# A nanobody against a bacterial class IV adenylate cyclase

The binder covers a largely helical surface of a bacterial class IV adenylate cyclase, together with adjoining loop and strand residues. All structures and effects here come from computational prediction, and real binding may differ.

Target sequence: MSQNIEIKAYYPDLNAGQQKAKSLQSRLLGKDHQVDTYFNVPEGRLKLRESSLSGSMLIPYLRGDQTAAKDSNYILLPVSDVKTTKKLLEKMLGTRLVVEKERTIFLWQNVRIHLDRVKQLGNFLEFEAVVDEQHPAQVCREQVAFLLKHFEISETNLIAESYADLLEKQSGQTQ

Starting nanobody, numbered sequentially along its chain: EVQLVESGGGVVQPGGSLRLSCVASRIIDRLVVMAWYRQTPGNQRDWLATIYSDGSTKYADSVKGRFTVSRDNAKNTVYLQMNSLRPEDTALYYCRDLLTLYWGQGTLVTVSS

Predicted structure:
Amino acid sequence: MSQNIEIKAYYPDLNAGQQKAKSLQSRLLGKDHQVDTYFNVPEGRLKLRESSLSGSMLIPYLRGDQTAAKDSNYILLPVSDVKTTKKLLEKMLGTRLVVEKERTIFLWQNVRIHLDRVKQLGNFLEFEAVVDEQHPAQVCREQVAFLLKHFEISETNLIAESYADLLEKQSGQTQ
Amino acid sequence: EVQLVESGGGVVQPGGSLRLSCVASRIIDRLVVMAWYRQTPGNQRDWLATIYSDGSTKYADSVKGRFTVSRDNAKNTVYLQMNSLRPEDTALYYCRDLLTLYWGQGTLVTVSS
């Protein structure tokens, strides 16, 4: 089973984050403009991701996901006609919210380092350590802990919520 | 699924000491970076201390010099030694695994005058 060890934090100074990533000799993979449109569904979550680096994908998440819900093994359904798909889904289901961000992606060993500027929410940092044969889960945990220290992340800035959750909280649309 | 179990809370007089323990479930083979927090009624949980797998530590100013976090890797356990306790230290104390962001259930510390 594929597994990621992930953590997210508020990180106001993205320039400092870039310098920290460069000091690790991590490789810049690119900048990705992402627009995630979430649709109203009776169960789980359904989003359409428009990505400037990787194209468009429909990403369903079902409620009742097991303890591996933090794994990045969600179903990714490529979408070739994104404009038509988006328009139909908006008409059929309605739009719940939109998360728009600029993501700068570095790779350090098996760990993706995301420096995110998220519209309406501000700046964030995320680590995604991919578990593989050379990096078992315990190694990935040690890698992420090292990165927390290296990037000088404050414990008070650690976030369990998704960007979608934070946007709903900010707008007062949560119960 | 991760379960963190805190213990060692209780009632103590001002100036007294308590040692809290936090034990991780079998799902976590080895604790890597752990933190202690506390919560008083009506307030958010306040960060107190962090300990990394290499033994390095960080403390909030409010507890520096009075509280010491330590770990026993063989027992997969993190401790919070609390000395010179004050009535304002009365709170529900939680440990947290900073990689999964899961909380323990909490252990109550009451410092009664």

Every swap is in the binder. Each variant is built from and compared with the parent sequence, the best design up to that point.

## The CDR loops and the helical face

Q: What do T100S and Y102N do in CDR3?

A: They are expected to help, and both enter the parent sequence. Neither position holds a steady contact with the target before or after, so the contacts do not explain the gain.

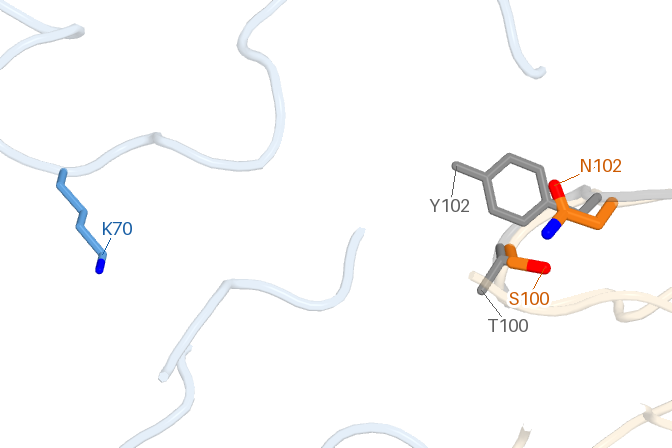
T100S and Y102N near target K70, with old side chains gray, new ones orange and target residues blue. Only one of the repeated predictions is pictured each time, with dashes for its possible hydrogen bonds; the description keeps to bonds found in a majority of the models.

Q: How does V32L in CDR1 fare with S56R in CDR2?

A: Predicted binding is greatly reduced. In the parent, V32 rests against target R141 and E142, and S56 hydrogen-bonds to target K149. The variant has no reliable placement. Leucine may crowd the helix, or arginine may repel the lysine.

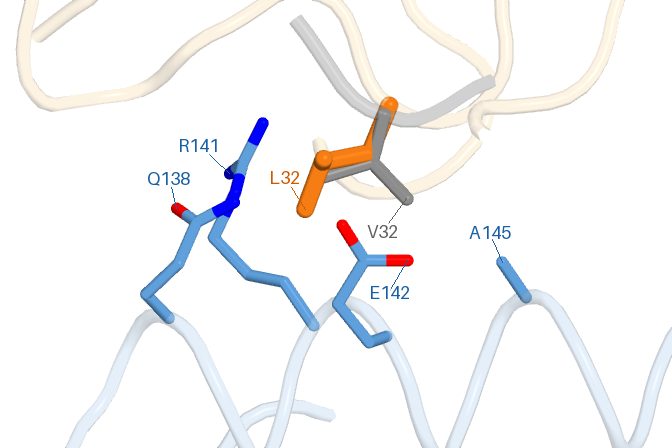
V32L laid onto the earlier pose, with target Q138, R141, E142 and A145.

Q: What about asparagine in CDR1 and CDR2, through V32N and S53N?

A: This is expected to hurt badly, and the binding mode becomes uncertain. The swaps replace V32's nonpolar surface beside target R141 and E142, and the S53 hydroxyl that bonds to target E142. Either could be responsible.

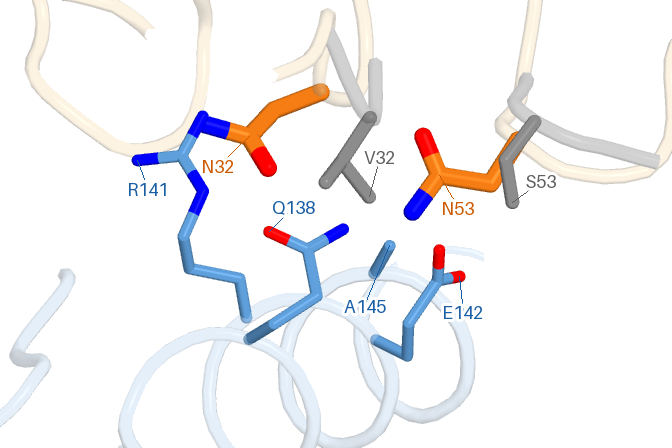
V32N and S53N laid onto the earlier pose, with target Q138, R141, E142 and A145.

Q: What follows from I27A in CDR1 and L99I in CDR3?

A: Predicted binding is improved, and both are carried forward. Position 27 has no lasting target contact either way. I99 keeps leucine's contacts with target R141 and V144 and adds A145. Its earlier branch point may fit better, though I27A could also contribute.

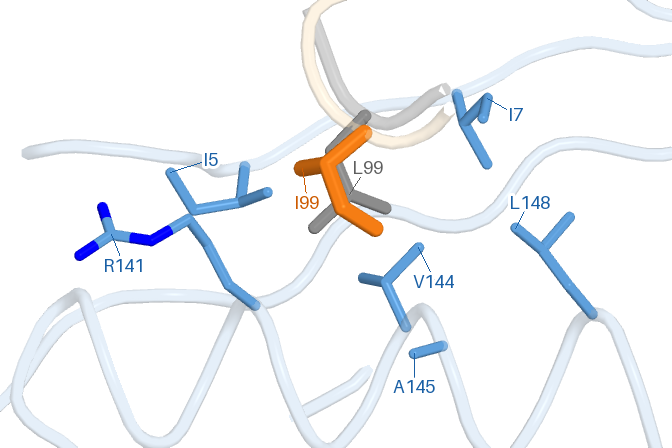
L99I with target I5, I7, R141, V144, A145 and L148.

## CDR2 and CDR1 along the helix

Q: What does Y52W do alone in CDR2?

A: It is expected to help greatly and joins the parent sequence. Tyrosine lies against target K149. Tryptophan keeps that contact, covers target A145 and hydrogen-bonds to its backbone, as an indole NH can.

Elsewhere, binder D29 gains a backbone hydrogen bond with target Q138, V32 reaches target A145, and L101 reaches target I7, while S53 loses its bond to target E142. The larger ring seems to adjust how the whole binder sits.

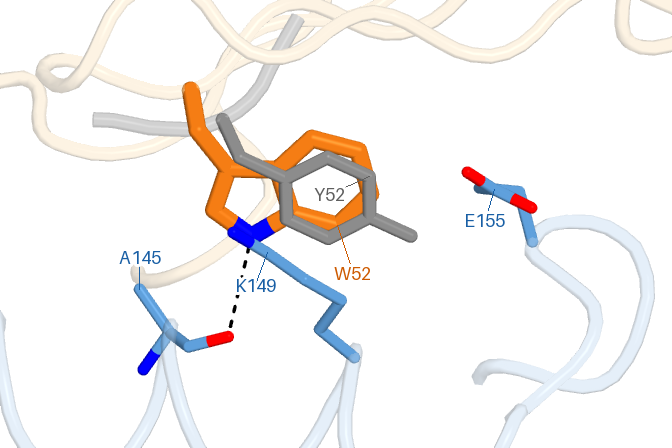
Y52W with target A145, K149 and E155.

Q: How do S53Y and S56D affect CDR2?

A: They sharply reduce predicted binding. Position 53 stays without a steady contact, while D56 turns serine's hydrogen bond with target K149 into a salt bridge. The links from D29 to target Q138 and L101 to target I7 disappear, perhaps outweighing the new charge pair.

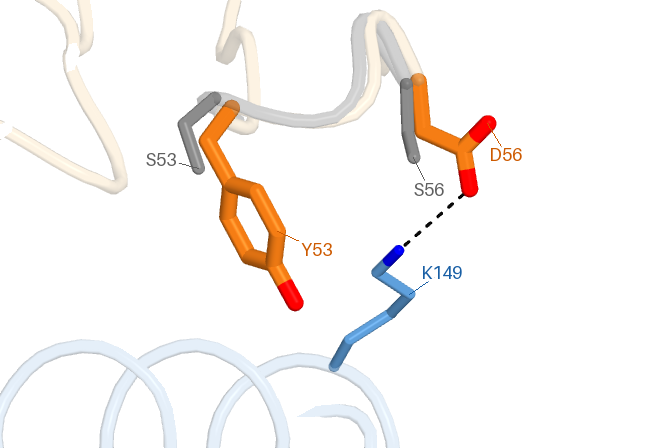
S53Y and S56D with target K149.

Q: What happens with D29Y and R30F in CDR1?

A: The pair is expected to hurt. Y29 leans on target R141, and the backbone hydrogen bond with target Q138 passes from position 29 to F30. R30's positive charge no longer sits near target R141, which should be favorable, so the contacts leave the decline unexplained.

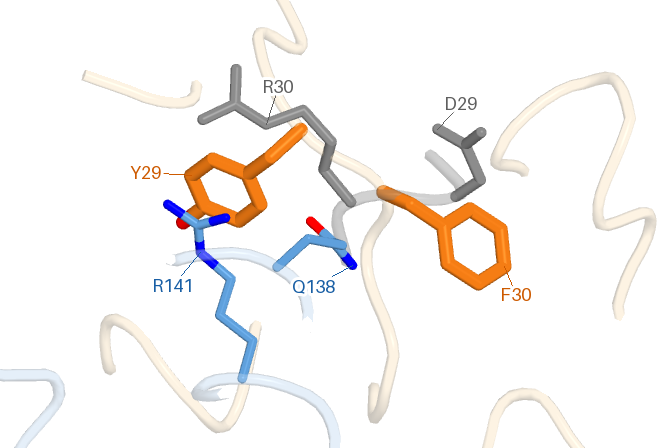
D29Y and R30F with target Q138 and R141.

## CDR3 between helix and strand

Q: What if I99L and S100T restore the starting residues?

A: Predicted binding is essentially unchanged, and the parent sequence stays. L99 keeps target R141 and V144 but loses A145, as does binder V32. Position 100 still has no steady partner. S53 regains target E142 and L101 reaches target I159, possibly compensating.

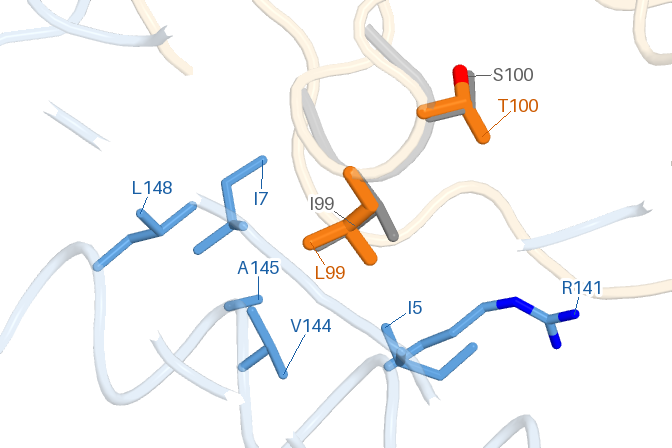
I99L and S100T with target I5, I7, R141, V144, A145 and L148.

Q: And I99Y with L101I?

A: A large drop in binding is predicted, with no dependable docking. In the parent, I99 nestles against the target helix and L101 meets target I7, L158 and A160. Tyrosine may be too bulky, or isoleucine the wrong shape for that nonpolar patch.

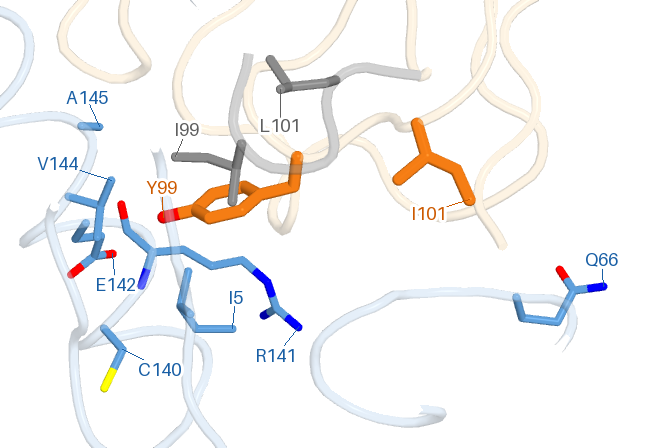
I99Y and L101I laid onto the earlier pose, with target I5, Q66, C140, R141, E142, V144 and A145.

## CDR2 and the loops on either side

Q: What comes of S56G and K58N in CDR2?

A: They are expected to hurt considerably. S56's hydrogen bond to target K149 and K58's salt bridge with target E155 both vanish. Framework Y37 also loses its bond to that glutamate's backbone, and V33 leaves target A145. New contacts, including W52 with target L148, apparently cannot make up the loss.

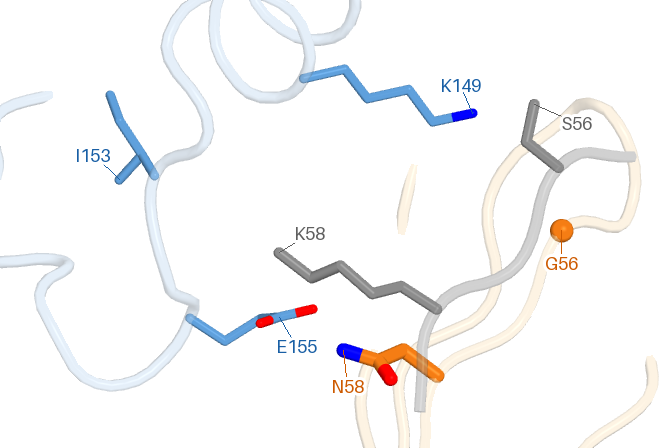
S56G and K58N with target K149, I153 and E155.

Q: How does I28S in CDR1 combine with W52Y in CDR2?

A: Predicted binding falls steeply. Neither residue at 28 steadily engages the target. Y52 keeps target K149 but gives up A145, and the wider contact changes that came with tryptophan reverse. Given Y52W's effect alone, losing the indole is the likely cause.

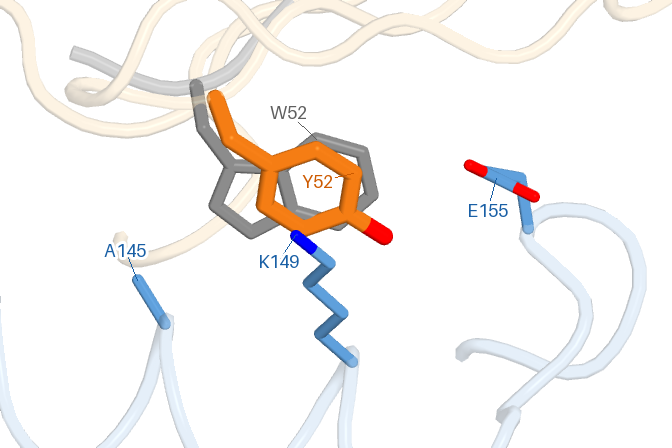
W52Y with target A145, K149 and E155.

Q: What about W52V in CDR2 with I99F in CDR3?

A: These are expected to hurt severely, leaving the binder's position unresolved. Valine cannot offer W52's broad ring or its hydrogen bond to target A145. Phenylalanine may also overfill I99's place beside target R141 and V144.

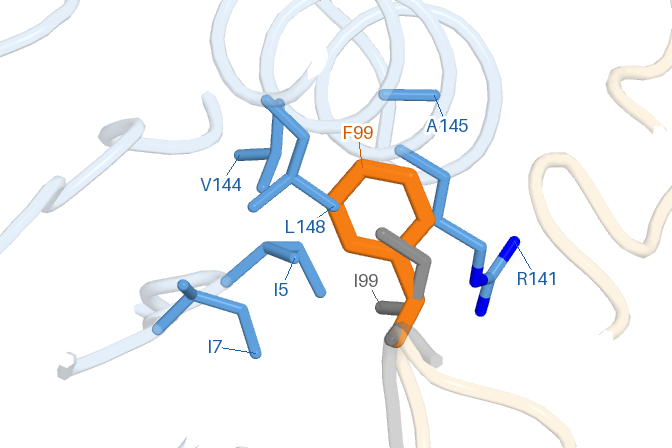
I99F laid onto the earlier pose, with target I5, I7, R141, V144, A145 and L148.

Q: What is the effect of D29F in CDR1 and S56D in CDR2?

A: Predicted binding is reduced. F29 trades the backbone bond with target Q138 for contact with R141, and D56 forms a salt bridge with target K149. Binder R30 picks up target Q138 and E142, but L101 loses target I7. Added charge pairs evidently do not guarantee a gain.

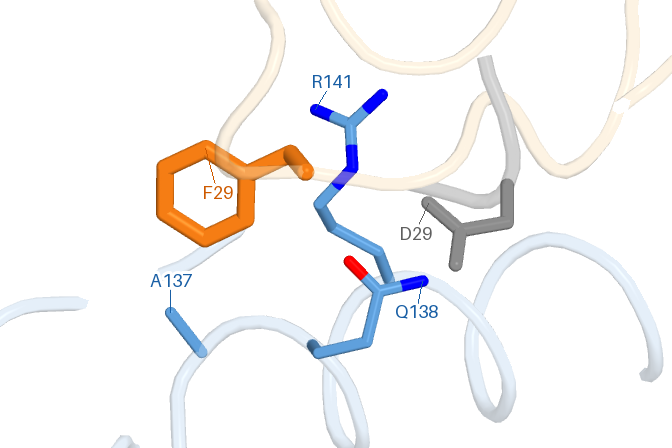
D29F with target A137, Q138 and R141, the old binder laid onto the new pose.

Q: How do S56A in CDR2 and I99R in CDR3 fare?

A: They are expected to do substantial harm, and no trustworthy arrangement emerges. Alanine lacks the hydroxyl that bonds to target K149. Arginine would bring a long, positive side chain to I99's site beside target R141 and V144, plausibly causing repulsion or crowding.

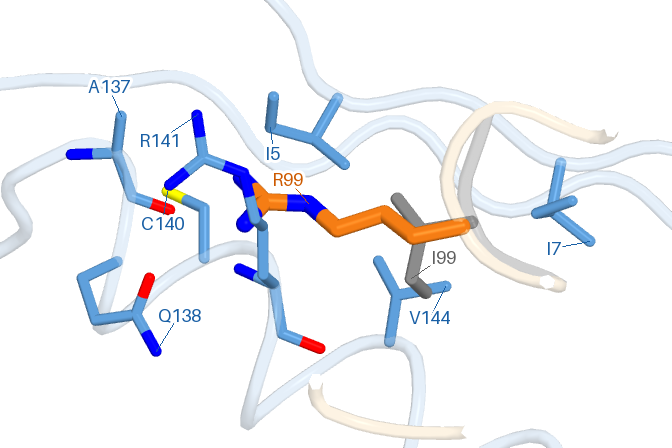
I99R laid onto the earlier pose, with target I5, I7, A137, Q138, C140, R141 and V144.

Q: What does D54W do alone in CDR2?

A: Predicted binding is much reduced, and the binder cannot be placed with confidence. D54 forms a salt bridge with target K149, which tryptophan cannot. This swap alone accounts for the drop, probably through lost charge, added bulk or both.

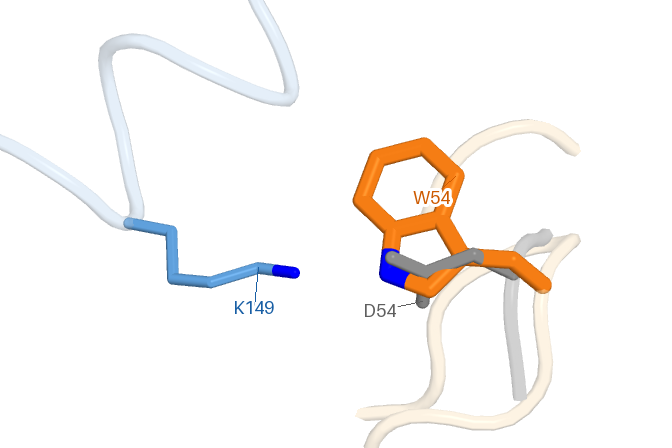
D54W laid onto the earlier pose, with target K149.

Q: What do L98F and I99Y do in CDR3?

A: They are expected to hurt greatly, and the complex becomes uncertain. In the parent, L98 touches target L158, and I99 sits against target R141, V144 and A145. Adjacent aromatic rings may not fit where these aliphatic side chains do.

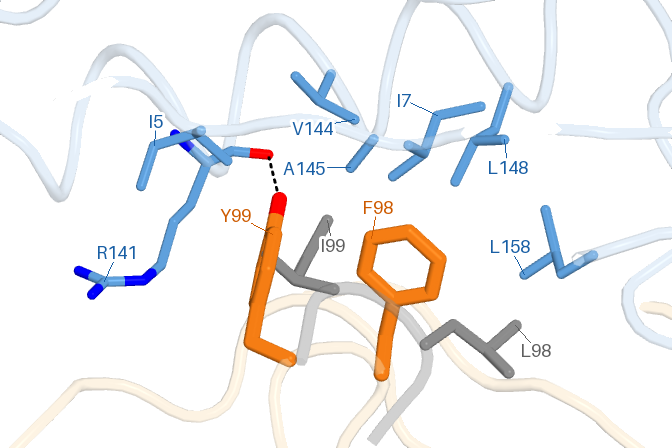
L98F and I99Y with target I5, I7, R141, V144, A145, L148 and L158.

## The whole interface

The best design carries I27A, Y52W, L99I, T100S and Y102N. It has a confidently modelled interface and far better predicted binding than the start.

Final sequence: EVQLVESGGGVVQPGGSLRLSCVASRAIDRLVVMAWYRQTPGNQRDWLATIWSDGSTKYADSVKGRFTVSRDNAKNTVYLQMNSLRPEDTALYYCRDLISLNWGQGTLVTVSS

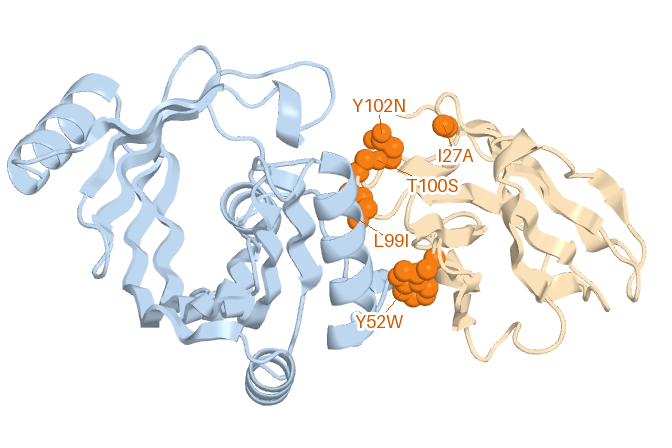
The final complex, target pale blue and binder pale orange, with side chains that differ from the start as orange spheres.

The predictions favor tryptophan at binder position 52, covering target A145 and K149, and aspartate at 54, pairing with that lysine. They also favor keeping S56 beside target K149, and K58, with T50, Y37 and W47, around target E155.

Aliphatic side chains appear to suit the rest: V32 and V33 on the target helix, isoleucine or leucine at 99 beside target V144, and L98 and L101 around target L158. Aromatics at 29, 98 or 99, arginine at 99, and aspartate or arginine at 56 look best avoided, though each appears only alongside another swap. The clearest feature to avoid is tryptophan in place of D54.